Biochemist: An arginine on one of the target's helices reaches toward both a loop and the framework of this nanobody. The target is a MarR family transcriptional regulator from Fulvivirgaceae.

Target sequence: MLYSIRDVYRIKNIDIEPNWHFVFLILKDHKTRTMSEMAEAFQLSQPAVVKIINKMKKRGYIDIVQDGHDNRKRQLRLSKKAVDLLPMFETIWSAGQLSIRQMLQDNEQFLAELESLEQQLQHKSFNERILTNLKCQEK

Starting nanobody: QVQLQESGGGLVQAGGSLRLSCAASGSLLSAYDVGWYRQAPGKQRELVAVIAIVMTNYADSVKGRFTISRDNAKNTVYLQMDSLRPEDTAVYYCNALRLGLGVRSYWGQGTQVTVSS

Structure prediction before any mutation:
Amino acid sequence: MLYSIRDVYRIKNIDIEPNWHFVFLILKDHKTRTMSEMAEAFQLSQPAVVKIINKMKKRGYIDIVQDGHDNRKRQLRLSKKAVDLLPMFETIWSAGQLSIRQMLQDNEQFLAELESLEQQLQHKSFNERILTNLKCQEK
Amino acid sequence: QVQLQESGGGLVQAGGSLRLSCAASGSLLSAYDVGWYRQAPGKQRELVAVIAIVMTNYADSVKGRFTISRDNAKNTVYLQMDSLRPEDTAVYYCNALRLGLGVRSYWGQGTQVTVSS
């Protein structure tokens, strides 16, 4: 799936990466947000969000608005370039999301299994489960 | 933890209307695509309507009668159901799906819609 959307971007000469659409969507609805607010919204670590934001800034999609001299108050917003291109991007992203739902068809059992798997990973990480099983084999 | 709560179900006569709501807490629905599903007794759950970012799609059985919409300020997705028929009787569920930045899939508890003839 990620490689397929990257091919669509390449064909249309679009210089965004997969998963950047989440940043556009969050900032579209809110004028500015901090790195911490972005990380909370995505349920990601701050380093992971910082890496994404830095690439988007280099490509001209993110502006940083500093509020005084406190770096912790730095606000992120969409640039004019991002706002101008957003309608085209949203059309492509919507087509991708609808395509995923079409590939799932009416298979509600698969979606229920995805939810169950995510709940299990939130309860106990995959690494913790591996370590537990290794410990049990010592018996 | 993301929680979804459906509401707006009930008993309605054929030809009537209902508006279902799917309200989210714990995360912003703007980062998700949202599907409404329904499950009648003895049948498999089926996809009824989807709202992506700017596009919608509907099952053929509900086209022209149902409308899905999103209010990001209220963190809520709606299903407007008009011209209801007895065959629309089911438990209706919303599902929020995000594939990317990790898999996230959440289901609501469901709301009963009953359409009497």

Numbering runs sequentially along each chain, with no antibody scheme. How does the starting design sit?

Structural biologist: That arginine is target Arg101, which meets binder Asp33, Tyr37 and Asn95. CDR2 lies along the same helix, while CDR3 reaches target Phe22 and Phe42. All structures and binding changes here come from computation, not measurement.

Biochemist: Taking the start as the baseline, what does p.Leu101Trp in the binder's CDR3 do?

Structural biologist: Predicted binding is about the same. Leucine lies against target Asn19, Phe22, Phe42 and Leu44, and the larger tryptophan also reaches Val23 and Ile52. The extra contact brings no clear benefit, so the baseline stands.

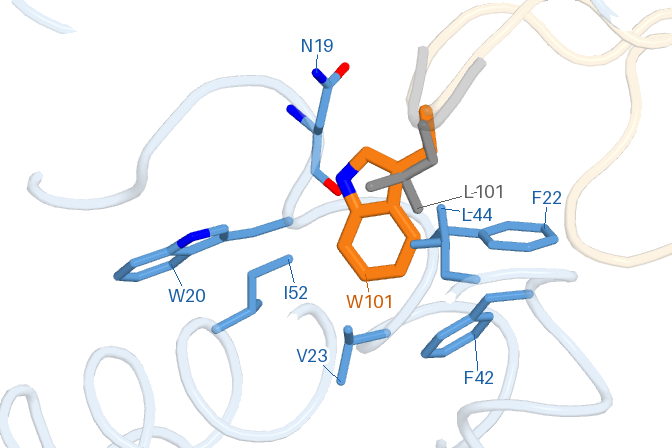
Binder p.Leu101Trp near target Phe22, Phe42 and Ile52, with the old side chain gray, the new one orange and target residues blue. Each close-up shows one of several predicted models, with close polar atoms joined by dashes; the description keeps to bonds found in a majority of the models.

Biochemist: And p.Ser30Glu + p.Met55Gly, in CDR1 and CDR2?

Structural biologist: That design is predicted to bind worse, and it cannot be placed reliably. Glycine removes a side chain that covered target Thr91, Ser94, Ala95 and Leu98. Glutamate adds negative charge where serine grazed target Leu25, Ile26 and Asp29. Either could be responsible, and both are dropped.

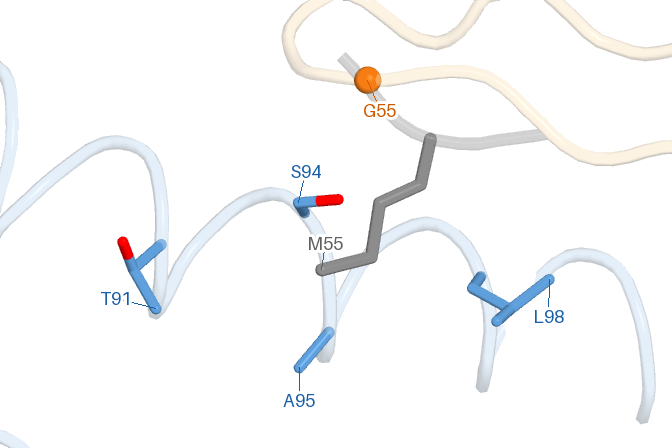
The p.Met55Gly site beside target Thr91, Ser94, Ala95 and Leu98.

Biochemist: What about p.Ser30Leu + p.Ala52Val?

Structural biologist: The modelled interface is no better or worse. Leucine settles against target Leu25 and Ile26. Valine keeps alanine's contacts with target Ser94, Gln97 and Leu98, adding a backbone hydrogen bond to Ser94. However, binder Asp33 loses its salt bridge to target Arg101, so gains and losses may cancel. The baseline stays.

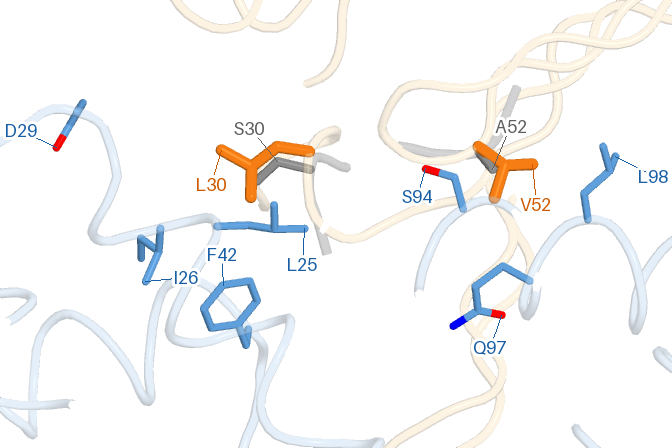
Binder p.Ser30Leu + p.Ala52Val with target Leu25, Ile26, Ser94, Gln97 and Leu98.

Biochemist: How does p.Leu28Val in CDR1 fare?

Structural biologist: It leaves predicted binding essentially unchanged and is not kept. Both side chains touch target Ile26, suggesting that the shorter hydrophobic residue is sufficient.

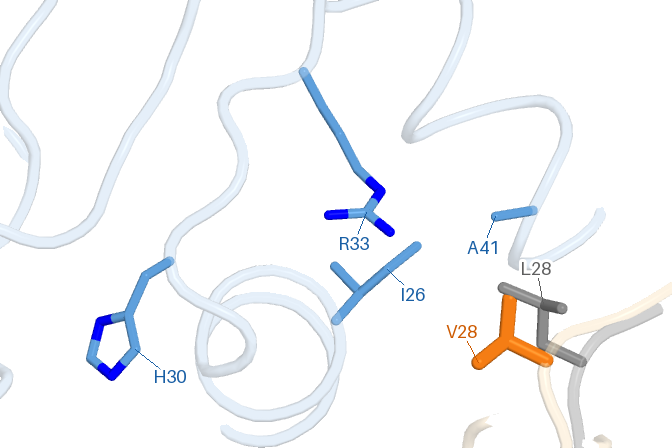
Binder p.Leu28Val beside target Ile26.

Biochemist: And p.Met55Ala + p.Arg104Lys?

Structural biologist: The prediction hardly moves, so the baseline remains. Of methionine's target partners, alanine retains only Leu98. Lysine in CDR3 gives up arginine's hydrogen bond to target Gln43 and salt bridge to Glu118. Those interactions appear dispensable in this design.

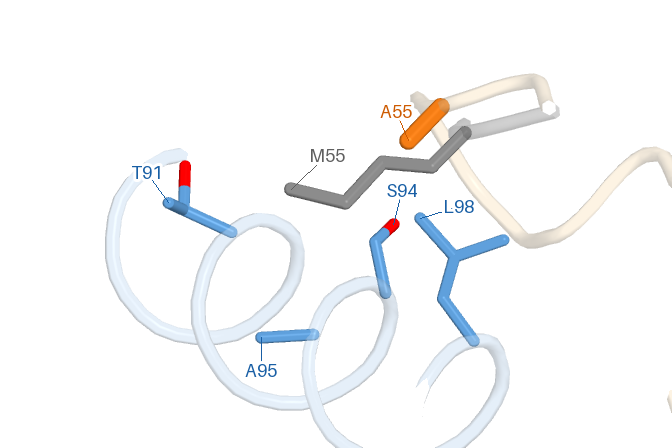
Binder p.Met55Ala facing target Thr91, Ser94, Ala95 and Leu98.

Biochemist: What happens with p.Ala52Asn?

Structural biologist: It is predicted to weaken binding greatly and is discarded, with no trustworthy pose emerging. Alanine nestles among target Ser94, Gln97 and Leu98. Since valine was accommodated, I suspect the trouble is burying a polar amide there without suitable hydrogen-bond partners.

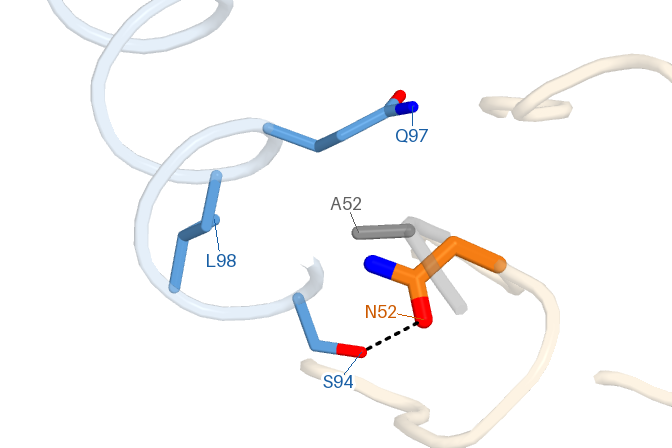
The p.Ala52Asn site against target Ser94, Gln97 and Leu98.

Biochemist: What does p.Ser105Asp in CDR3 give?

Structural biologist: About the same predicted binding, and the baseline holds. Serine skims target Leu111 and Glu115, and aspartate only brushes Leu111, so neither engages much. Some backbone hydrogen bonds shift elsewhere, without evident net effect.

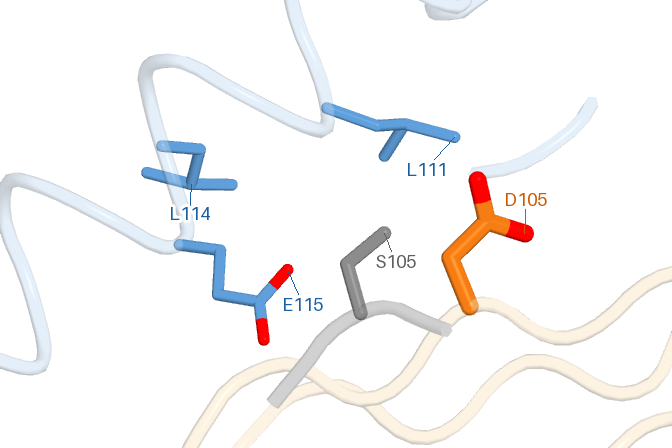
Binder p.Ser105Asp near target Leu111 and Glu115.

Biochemist: And p.Ser30Gln + p.Leu97Arg?

Structural biologist: The modelled interface deteriorates, and the binder's placement becomes uncertain. In CDR3, Leu97 rested against target Arg101 and Leu111, so arginine might bring repulsion while spoiling hydrophobic contact. Glutamine at 30 could also contribute. Neither is carried forward.

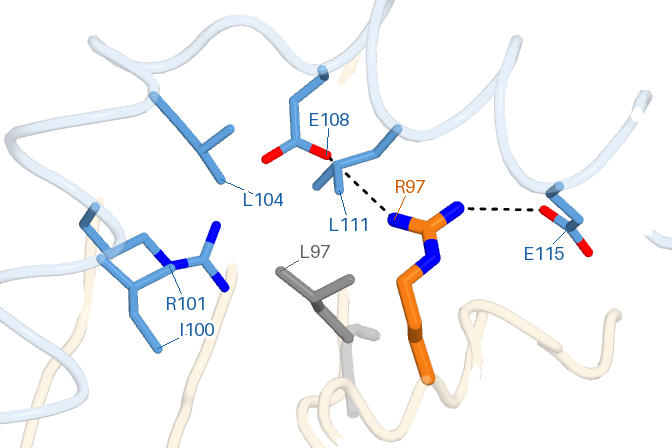
The p.Leu97Arg site near target Arg101 and Leu111.

Biochemist: What about p.Ser30Ile alone?

Structural biologist: This is predicted to strengthen binding and becomes the baseline. Serine made only glancing contact, whereas isoleucine sits firmly against target Leu25. Binder Ala31 also gains contact with target Phe22, and framework Trp107 with Glu108. A nonpolar side chain probably suits this patch, although leucine, paired with Val52, brought no net gain.

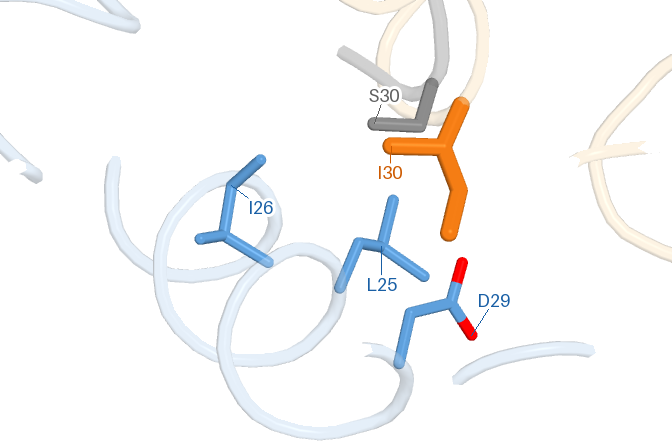
Binder p.Ser30Ile beside target Leu25, Ile26 and Asp29.

Biochemist: On that baseline, how does p.Ala31Leu + p.Ser105Tyr do?

Structural biologist: The modelled interface improves, and both are kept. Alanine touched only target Phe22, while leucine also reaches Ala41 and Phe42. Tyrosine lays its ring against target Glu108 and Leu111, although binder Arg45 loses its packing against Glu108. Both substitutions plausibly bury more surface, but I cannot divide the credit.

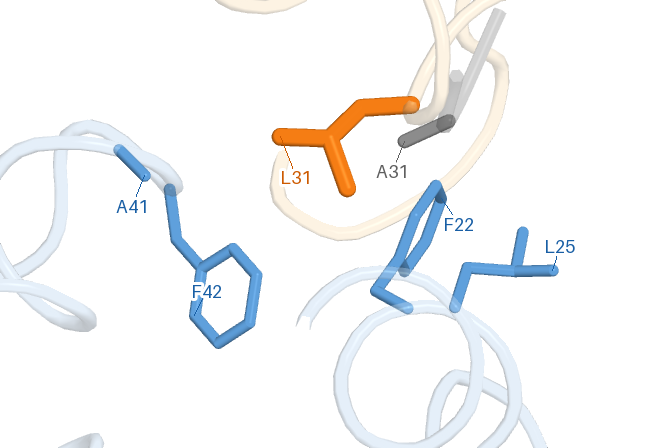
Binder p.Ala31Leu with target Phe22, Ala41 and Phe42.

Biochemist: Then p.Leu31Ile + p.Tyr105Asp?

Structural biologist: Binding is predicted to weaken, so Leu31 and Tyr105 stay. Isoleucine, which branches nearer the backbone, keeps target Phe22 but trades Ala41 and Phe42 for Ile26. Aspartate keeps target Leu111 but loses Glu108. Binder Arg98 and Leu101 also disengage from target Phe42. Looser packing around that ring may matter, as may replacing tyrosine with an acid.

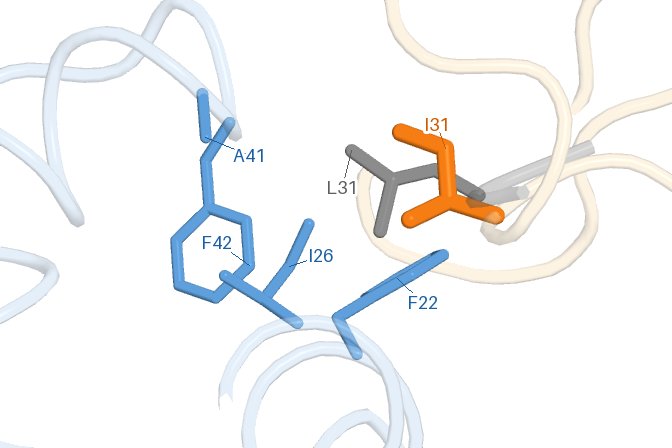
Binder p.Leu31Ile among target Phe22, Ile26, Ala41 and Phe42.

Biochemist: What does p.Leu101Trp do on the present baseline?

Structural biologist: Here it is predicted to bind better and joins the baseline. Tryptophan preserves leucine's target contacts and adds Ile52. It reached Ile52 earlier too, without benefit, so contacts alone do not explain the difference. Perhaps binder Leu31, which shares target Phe22 and Phe42, now helps complete a hydrophobic cluster.

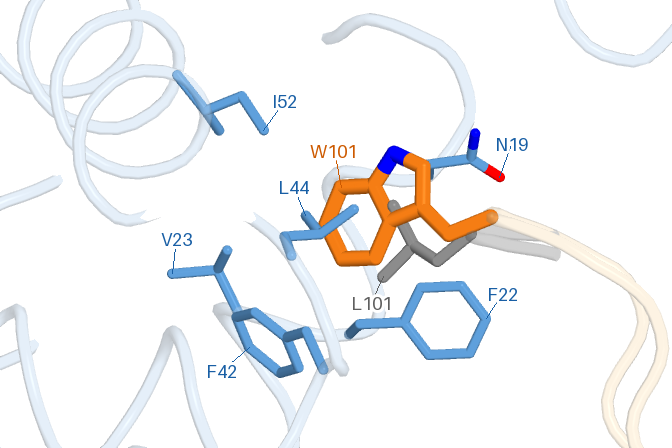
Binder p.Leu101Trp with target Asn19, Phe22, Phe42, Leu44 and Ile52.

Biochemist: And p.Arg98Ile + p.Arg104Leu, both in CDR3?

Structural biologist: The modelled interface deteriorates, and both arginines are retained. Isoleucine still touches target Phe22, but cannot make Arg98's hydrogen bond to the backbone of target Phe42. Leucine loses Arg104's hydrogen bond to target Gln43 and finds no stable partner. The earlier tolerance of lysine at 104 hints that Arg98, or positive charge generally, matters more than the Gln43 bond.

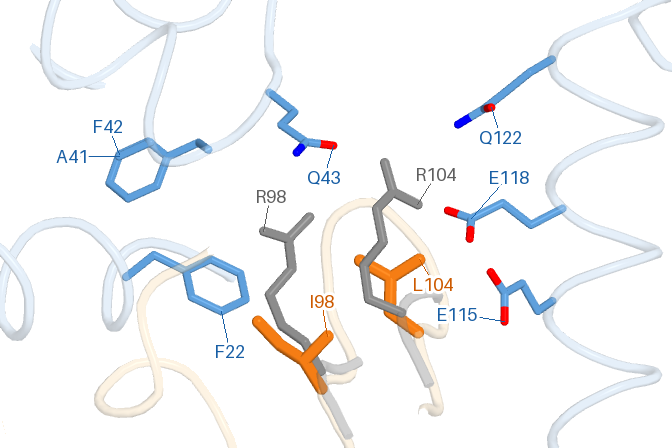
Binder p.Arg98Ile + p.Arg104Leu near target Phe22, Phe42 and Gln43.

Biochemist: What comes of p.Asp33Ser + p.Asn95Asp?

Structural biologist: The pair is predicted to strengthen binding and enters the baseline. The salt bridge to target Arg101 moves from binder position 33 in CDR1 to 95 in CDR3, where asparagine offered only hydrogen bonds. Ser33 still hydrogen-bonds to Arg101 and touches target Gln97. This arrangement may hold the arginine better, despite placing Asp95 near the like-charged target Glu108. Neither substitution is tested alone.

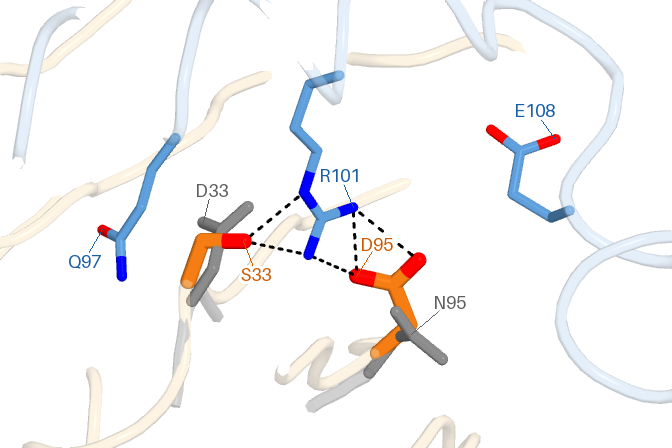
Binder p.Asp33Ser + p.Asn95Asp around target Gln97, Arg101 and Glu108.

Biochemist: And p.Gly35Pro + p.Tyr106His?

Structural biologist: That design is predicted to bind far worse, with no dependable pose, and is set aside. Gly35 only grazes target Arg101, and Tyr106 target Glu115, so lost contacts explain little. Proline restricts the backbone and lacks an amide hydrogen, which could distort the binder's strand beside Arg101. A role for histidine cannot be excluded.

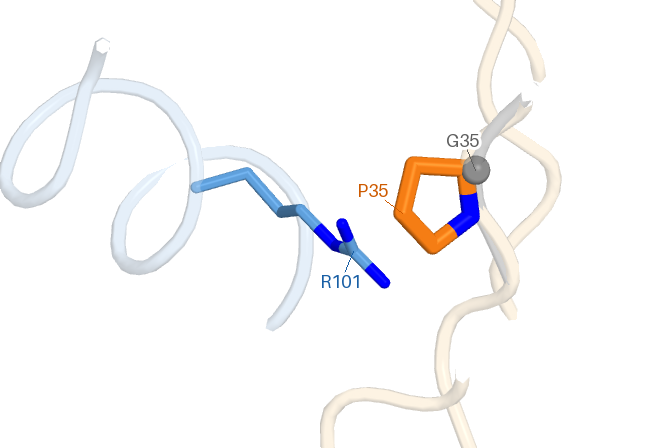
Binder p.Gly35Pro near target Arg101, with the variant laid onto the earlier design's pose.

Biochemist: Which design is best overall?

Structural biologist: The one carrying p.Ser30Ile + p.Ala31Leu + p.Asp33Ser + p.Asn95Asp + p.Leu101Trp + p.Ser105Tyr. It is predicted to bind far better than the start, with a confidently modelled interface.

Final nanobody: QVQLQESGGGLVQAGGSLRLSCAASGSLLILYSVGWYRQAPGKQRELVAVIAIVMTNYADSVKGRFTISRDNAKNTVYLQMDSLRPEDTAVYYCDALRLGWGVRYYWGQGTQVTVSS

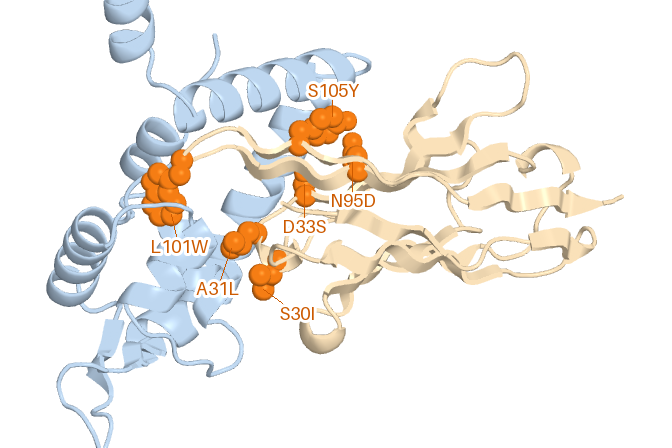
The final complex, with the target pale blue, the binder pale orange and side chains that differ from the start as orange spheres.

Biochemist: So what does this target want from a binder?

Structural biologist: The predictions favor polar partners around target Arg101: binder Asp95 for a salt bridge, with Ser33 and Tyr37 for hydrogen bonds. Elsewhere they mainly favor nonpolar surface, with binder Ile30 against target Leu25, Leu31 and Trp101 around target Phe22 and Phe42, and Leu97 and Tyr105 at target Leu111. Along the helix carrying target Ser94 and Gln97, binder position 52 suits a small nonpolar residue, while Ile53 and Val54 supply packing and backbone hydrogen bonds. Binder positions 28 and 55 appear to tolerate trimming to valine and alanine, respectively.

The clearest thing to avoid is asparagine at binder position 52. With less certainty, because the substitutions came in pairs, the predictions also disfavor proline at 35, glutamate or glutamine at 30, glycine at 55, arginine at 97, exchanging Leu31 and Tyr105 for isoleucine and aspartate, and making both Arg98 and Arg104 hydrophobic.